# Substitutions in a nanobody against an ApeI dehydratase-like protein

The target was a bacterial ApeI dehydratase-like domain-containing protein.

Target sequence: MTKNEQEAWYSLTNIKRTSSNEIFADAIAYENSPWFSGHFPGEPILPGVAQLGMVFNVIKRVCGKNWKISGVKRVKFKRIIKPGDKIKIITNKKDDENSLHTFQVMVDSHIACSGILAVEKITDKNIG

Starting nanobody, numbered sequentially along the chain: QVQLQESGGGSVQAGGSLKLSCAASGRTFSRYYIGWFRQAPGQDREFVATIFRSGVTSYADSVKGRFTISRDNAKNTGYLQMNSLKPEDTAVYYCAAATPYVDDEPEDFEYWGQGTQVTVSS

The predicted pose of the binder on its target:
Amino acid sequence: MTKNEQEAWYSLTNIKRTSSNEIFADAIAYENSPWFSGHFPGEPILPGVAQLGMVFNVIKRVCGKNWKISGVKRVKFKRIIKPGDKIKIITNKKDDENSLHTFQVMVDSHIACSGILAVEKITDKNIG
Amino acid sequence: QVQLQESGGGSVQAGGSLKLSCAASGRTFSRYYIGWFRQAPGQDREFVATIFRSGVTSYADSVKGRFTISRDNAKNTGYLQMNSLKPEDTAVYYCAAATPYVDDEPEDFEYWGQGTQVTVSS
């Protein structure tokens, strides 16, 4: 229960740095996830924003939590991801500032989503 | 910069097998994502398979289960094992390399070999 409340809707496992710039993770979106109840009755799919959120969480697990998404580039959604699909997420740092990351979200040896995630460091911890 | 040279193409009857090789020279091979693409006459270059530097693989639907992409970083060589070949697999096969890598599109790969012909007769 301690870790699972934020991961009650999906899990990230086997998170590892496979090179100085590359991160790999396995993921599953649970069938009872609220992502699917709003998307769509009778045809559940993992929404694009949820996929990007999972990618970002992979990056934060390795690069630290003091980052926020500042943009996306060249994002393509090529395949529907359904409840229970086994997902692989691969990210690669593009630059020395850790501000641009390529990513692939894969199901069954196919790219379901790909693109570049732009992130920026949070400089104001408690002041809005 | 990396230079790529394909080999192992040829003619085979349907149901047969071929193994293509992609020899790399230049920069460190292990840093690259390696892809195979093919082009039949009058058609656009088509994605076949990619092997990530981590060993993760991606396949086109048309070849999944029949083709296997692999790499040997110690030999600076990528491979495409093609089994259960069909006449529609007839094409020039190109090896390609990328760093960084985004997707399995031709424009996402920077370096290309000159291609090797594969002909599958019925």

All structures and effects on binding were computed rather than measured, from a model's assessment of each predicted interface.

## E107I

Glu107, in the binder's CDR3, only grazed target Lys76. Replacing it with isoleucine was predicted to diminish binding greatly, so the starting design remained the incumbent. The mutant could not be placed on the target with confidence. Losing an acid near a basic surface may have mattered, but so faint a contact did not explain so large an effect.

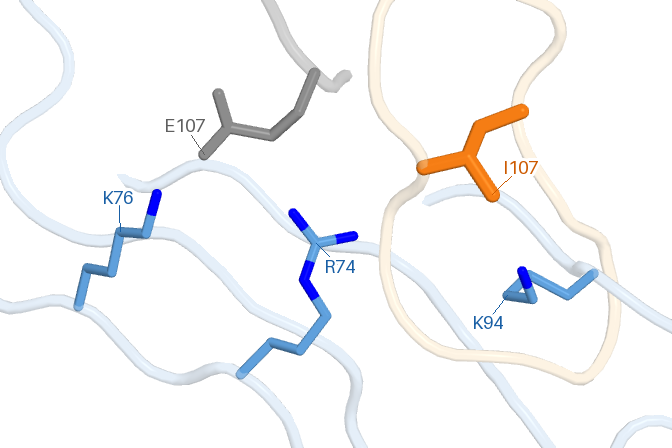
E107I laid onto the earlier design's pose near target Arg74, Lys76 and Lys94, with the old side chain gray, the new one orange and target residues blue. These views use one predicted model apiece and draw its polar contacts as dashes; the description keeps to bonds found in a majority of the models.

## Y101F

Tyr101 in CDR3 hydrogen-bonded through its backbone to target Thr102 and Gln104, and rested against the latter. With phenylalanine there, predicted binding was essentially unchanged, and the incumbent stayed. Phe101 kept those contacts and also reached target Ile111, suggesting that the hydroxyl contributed little.

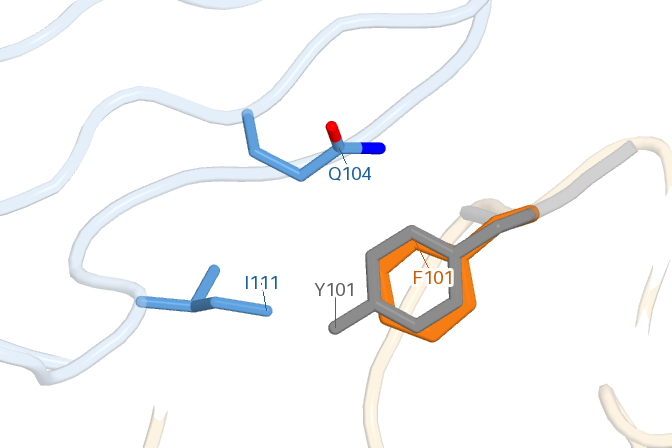
Y101F beside target Gln104 and Ile111.

## Y33H, S58G and Y101F

This mutant combined Y101F with substitutions at CDR1 Tyr33, which hydrogen-bonded to target Glu22 and Asn92, and CDR2 Ser58, which lightly brushed target Met106, Ser109, His110 and Ile111. It came out far behind in the prediction and was dropped.

His33 and Phe101 lost the hydrogen bonds of their predecessors, and binder Val56 left target Met106, although new polar contacts formed elsewhere. Since Y101F alone had been neutral, the damage probably involved one or both of the other substitutions.

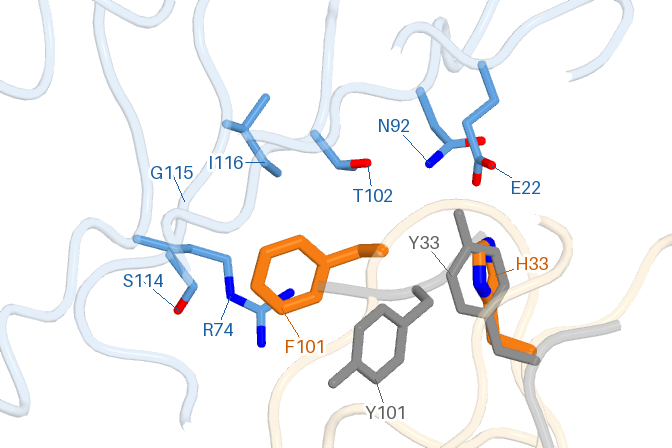
Y101F and Y33H among target residues including Glu22, Asn92 and Thr102.

## R53A, Y101L and D104E

Arg53 in CDR2 formed a salt bridge with target Glu22 and a hydrogen bond to Asn92. In CDR3, Tyr101 made its backbone bonds, while Asp104 scarcely reached target Ile111. The triple mutant was predicted to bind better and became the incumbent.

Ala53 gave up the arginine's bonds, but nearby the backbone of binder Ser54 bonded to target Glu22. Binder Tyr33 and Val56 also settled against target Glu22 and Lys88, respectively. Leu101 preserved the backbone bonds, and Glu104 lay against target Ile111 and paired with Lys78. Glutamate's longer reach may have helped, but no single substitution could be credited.

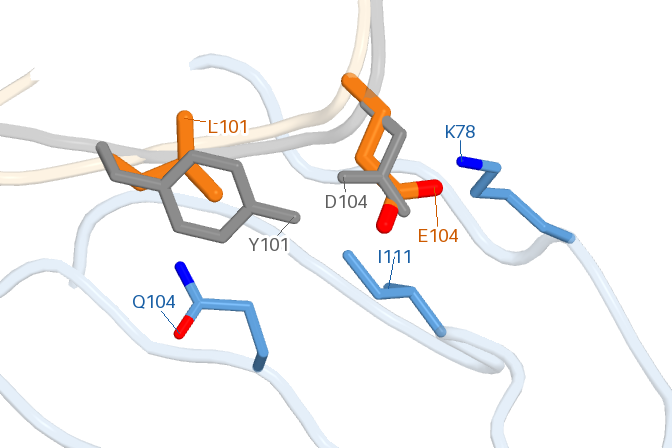
Y101L and D104E with target Lys78, Gln104 and Ile111.

## E110D

Glu110 in CDR3 had no lasting contact with the target. Shortening it to aspartate was expected neither to help nor to hurt, and was not kept. Asp110 likewise found no partner, and the loss of some packing by binder Tyr33 and Lys64 apparently mattered little.

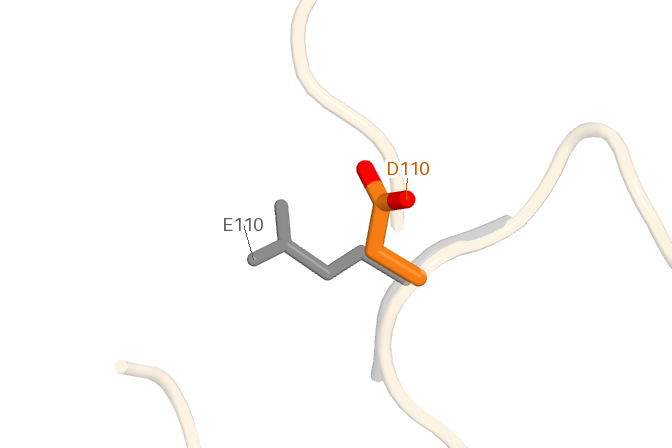
E110D, with no target residue near enough to draw.

## E105A

Glu105 in CDR3 made only glancing contact with target Lys76. The alanine mutant came out level in the prediction, leaving the incumbent in place. Ala105 had no stable target contact, so this loop evidently did not need every one of its acids.

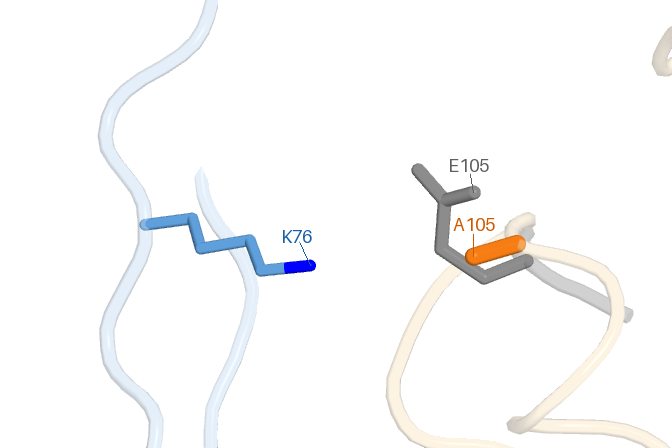
E105A near target Lys76.

## D103W

In the incumbent, CDR3 Asp103 formed salt bridges with target Lys76 and Lys78 and a hydrogen bond to Ser114. The predicted effect of tryptophan was strongly negative, and it was rejected.

Trp103 spread across target Lys76, Lys78, Ile111, Cys113 and Ser114, but made none of the aspartate's polar bonds. Broader packing apparently could not replace a negative charge beside the lysines.

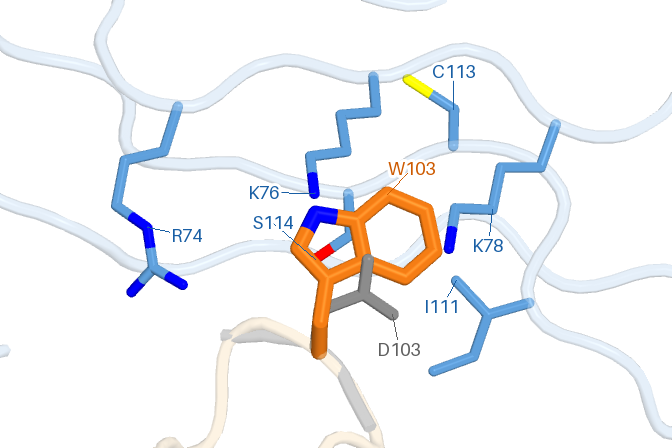
D103W among target residues including Lys76, Lys78, Ile111 and Ser114.

## S54G

Ser54 in CDR2 leaned on target Thr18 and bonded through its backbone to Glu22. Glycine was predicted to boost binding, and this mutant became the incumbent.

Gly54 kept the backbone bond but lost the contact with target Thr18. No new contact explained the gain. Glycine tolerates backbone angles that other residues disfavor, so it may have eased the turn of the loop.

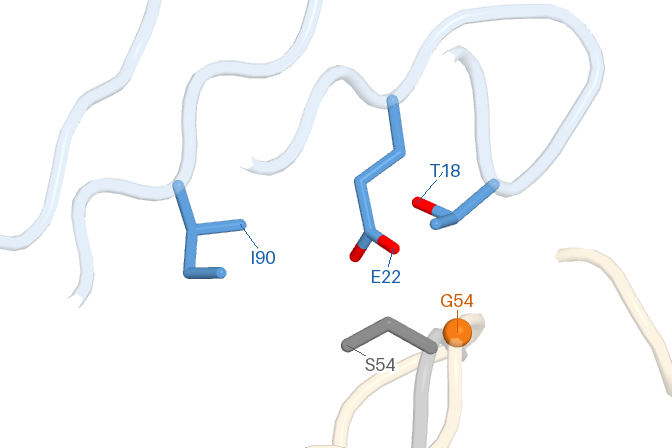
S54G with target Thr18, Glu22 and Ile90.

## T99S

Thr99 in CDR3 did not engage the target consistently. Serine left predicted binding about the same and was not adopted. It made no steady contact either, suggesting that the lost methyl group was unimportant to the interface.

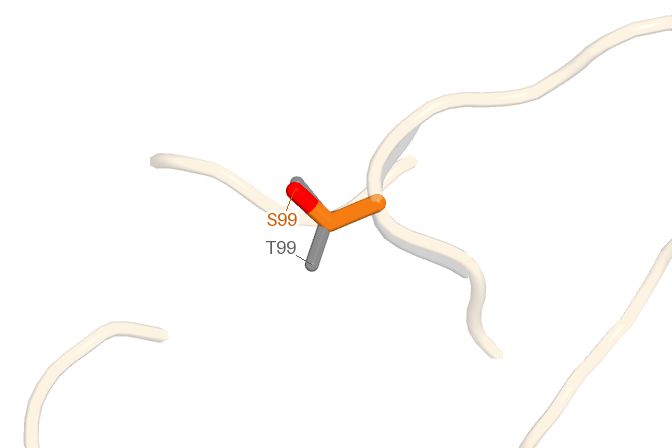
T99S, with no target residue within drawing range.

## E104F

By this stage, CDR3 Glu104 rested on target Ile111 without a steady salt bridge to Lys78. Phenylalanine was expected to hurt binding severely, and the incumbent stood.

Phe104 still touched target Ile111. Elsewhere, however, binder Tyr59 lost its backbone bonds to target Ser109 and His110, and framework Asp61 lost its salt bridge to target Arg79. A bulky, uncharged ring near this basic patch may have shifted the whole binder.

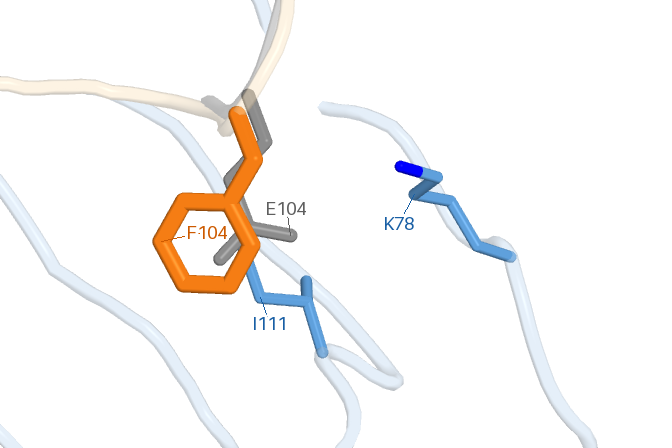
E104F beside target Lys78 and Ile111.

## F52M, S58Y and Y59F

All three positions lay in CDR2. Phe52 sat on target Ile90, Gln104 and Met106, Ser58 made only faint contacts, and the Tyr59 backbone bonded to target Ser109 and His110. The mutant was predicted to bind far worse and was discarded.

Met52 no longer reached target Met106, which Tyr58 now covered along with Ile111. Phe59 lost the backbone bonds, and binder Asp103 lost its hold on target Ser114. The larger residue at 58 may have displaced the neighboring backbone, although the three effects could not be separated.

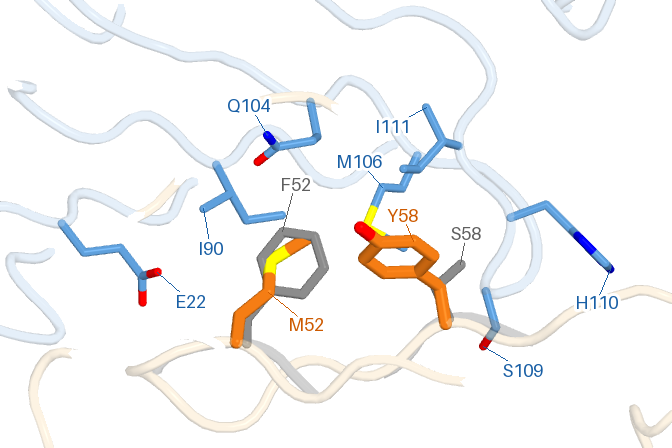
F52M and S58Y facing target residues including Ile90, Gln104, Met106 and Ile111.

## F52L, S58I and D108N

Here the well-packed Phe52 and loosely engaged Ser58 changed together with the binder's Asp108, a CDR3 residue paired with target Arg74. This mutant fell far behind the incumbent in the prediction and was set aside.

No reliable binding pose emerged, so new contacts could not be read. Removing both an aromatic ring and a salt-bridging charge was a plausible cause.

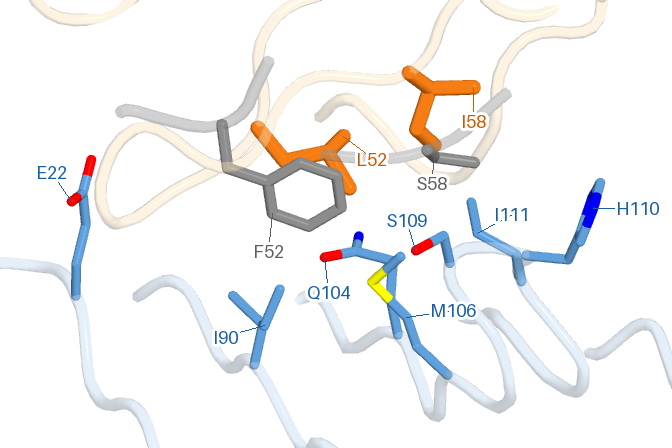
F52L and S58I with target residues including Ile90, Gln104 and Met106.

## V56L

Val56 in CDR2 nestled against target Phe24, Ile90 and Met106. The predicted effect of leucine was neutral, so valine stayed. Leu56 exchanged target Phe24 for Lys88 while keeping the others, suggesting that this largely hydrophobic patch accepted more than one aliphatic shape.

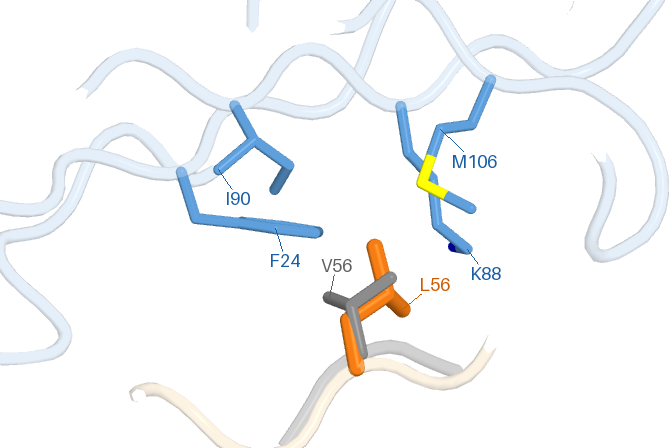
V56L against target Phe24, Lys88, Ile90 and Met106.

## F52L, G54S and V56I

In CDR2, Phe52 and Val56 shared the patch around target Ile90 and Met106, while the Gly54 backbone bonded to target Glu22. Changing all three was predicted to diminish binding sharply, and the incumbent was retained.

Ile56 kept the valine's contacts and added target Lys88, but Leu52 held only Ile90, losing target Gln104 and Met106. Ser54 touched target Thr18 and hydrogen-bonded to Glu22. Reduced packing at 52 and reversal of the favorable S54G probably both contributed.

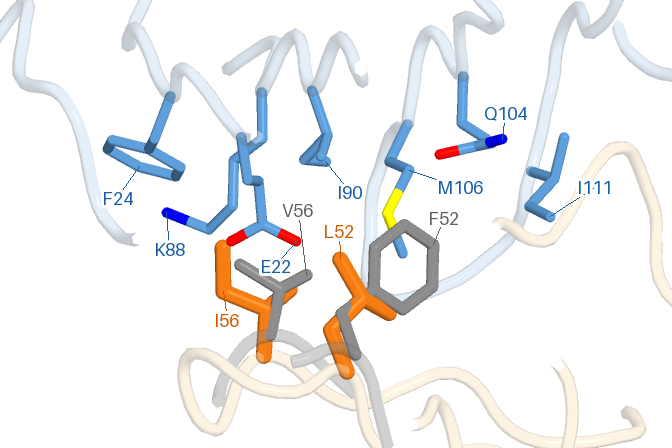
V56I and F52L among target residues including Phe24, Ile90, Gln104 and Met106.

## Y33A

Tyr33 in CDR1 hydrogen-bonded to target Glu22 and Asn92 and lay against the latter. Cutting it back to alanine was expected to help, and the mutant became the incumbent.

Ala33 had no persistent target contact, while binder Val102 gained packing against target Thr102. Removing the ring may have let CDR3 settle more closely. The lost hydrogen bonds may also have been worth little, since polar groups must give up water to form them.

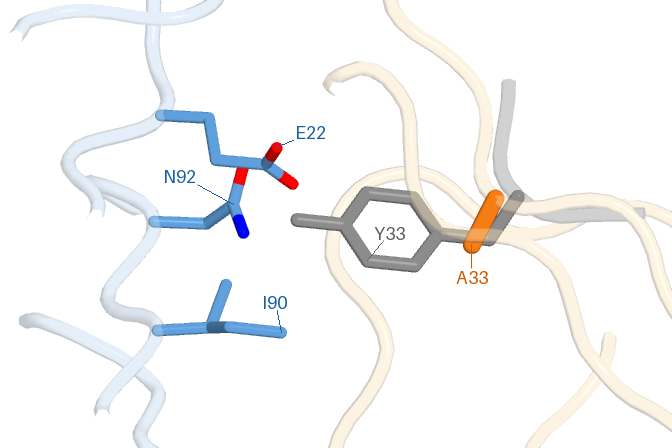
Y33A near target Glu22, Ile90 and Asn92.

## F52T, G54S and L101I

Binder Phe52 covered target Ile90, Gln104 and Met106. Gly54 and Leu101 used their backbones to bond to the target, the former to Glu22 and the latter to Thr102 and Gln104. The predicted effect of the three substitutions was strongly negative, and none was kept.

Thr52 merely skimmed target Glu22, Ser54 again met Thr18 and Glu22, and Ile101 lost the bond to target Thr102. Loss of the aromatic packing was a likely cause, though the restored serine and the β-branched isoleucine could have added to it.

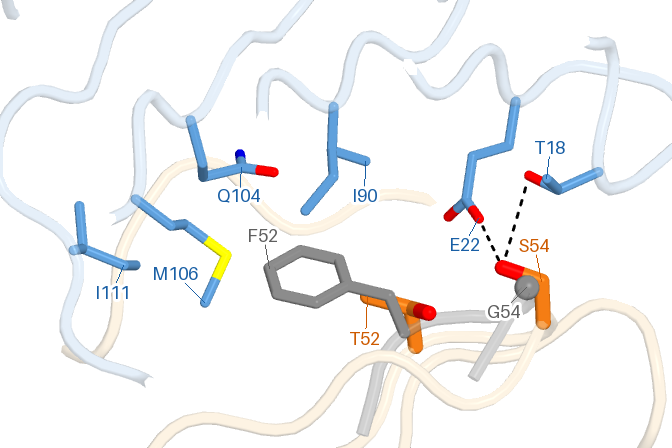
F52T and G54S with target residues including Thr18, Glu22, Ile90 and Met106.

## T57L, P100Y and V102E

Thr57 in CDR2 brushed target Met106 and Ser109. In CDR3, Pro100 rested on target Asn92, Lys94 and Thr102, and Val102 on target Arg74, Thr102, Gly115 and Ile116. The mutant was predicted to bind much worse and was not carried forward.

Leu57 remained peripheral, and Tyr100 lay against target Asn21, Lys93 and Lys94. Glu102 paired with target Arg74 but kept its packing only on Ile116, while binder Asp108 lost its own bridge to that arginine. The mutant seemingly traded one salt bridge for another at the expense of a close fit.

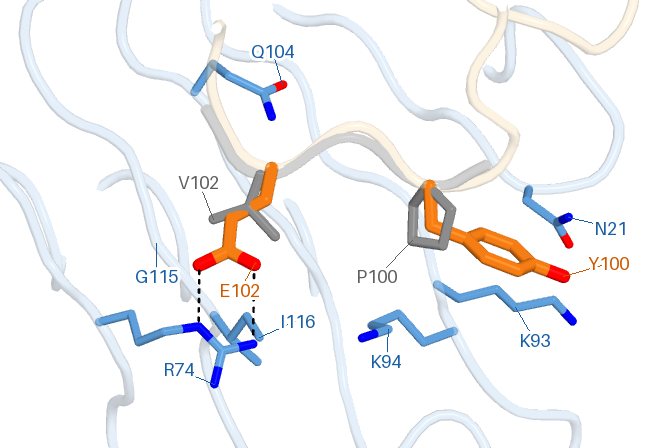
V102E and P100Y among target residues including Asn21, Arg74, Lys94 and Ile116.

## E104R

Glu104 in CDR3 lay against target Ile111. Arginine was expected to hurt binding greatly, so glutamate stayed.

Arg104 brought positive charge close to target Lys78 and Arg79. Binder Asp103 lost its bridge to target Lys76, and binder Tyr59 its bond to target His110. Repulsion was a likely factor, and together with E104F the result suggested that this site preferred an acid to a bulky neutral or basic residue.

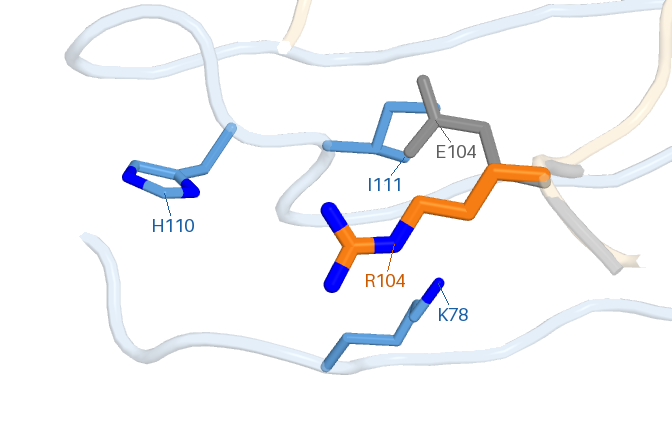
E104R beside target Lys78, His110 and Ile111.

## What the predictions favored

The best design overall carried Y33A, R53A, S54G, Y101L and D104E. It was predicted to bind far better than the starting nanobody, with a confidently modelled interface.

Final sequence: QVQLQESGGGSVQAGGSLKLSCAASGRTFSRYAIGWFRQAPGQDREFVATIFAGGVTSYADSVKGRFTISRDNAKNTGYLQMNSLKPEDTAVYYCAAATPLVDEEPEDFEYWGQGTQVTVSS

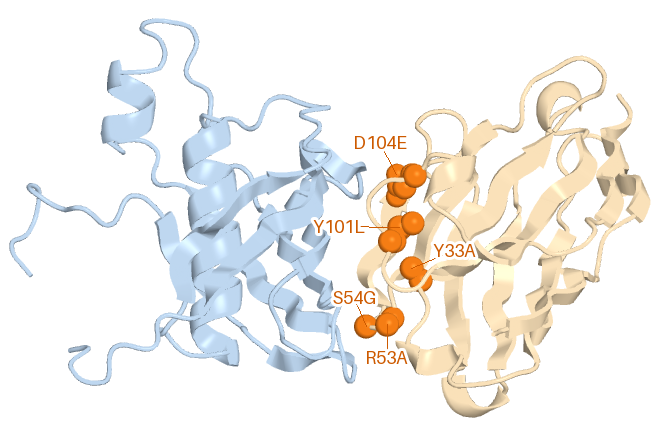
The final complex, with the target pale blue, the binder pale orange and side chains that differ from the start as orange spheres.

The predictions favored hydrophobic cover for the target's strand surface around Ile90 and Met106, supplied by binder Phe52 and an aliphatic residue such as valine or leucine at 56. Every mutant lacking Phe52 fared far worse, although each carried other substitutions too. Small residues were favored nearby: alanine at 33 and glycine at 54, each tested alone, and alanine at 53 as part of a combination.

In CDR3, the favored design packed compact Pro100 and Val102 against the target, while position 101 bonded through its backbone and accepted several side chains. Acids at binder positions 103, 104 and 108 complemented the target's basic patch of Arg74, Lys76, Lys78 and Arg79, with the clearest evidence at 103 and 104. The binder's Tyr59 backbone and framework Asp61 and Lys64 completed the interface along target Asp108 to His110, with Asp61 also pairing with target Arg79.

The predictions argued against aromatic replacements for the acids at binder positions 103 and 104, positive charge at 104, isoleucine at 107, and combinations that disturbed Phe52 or the backbone hydrogen bonds.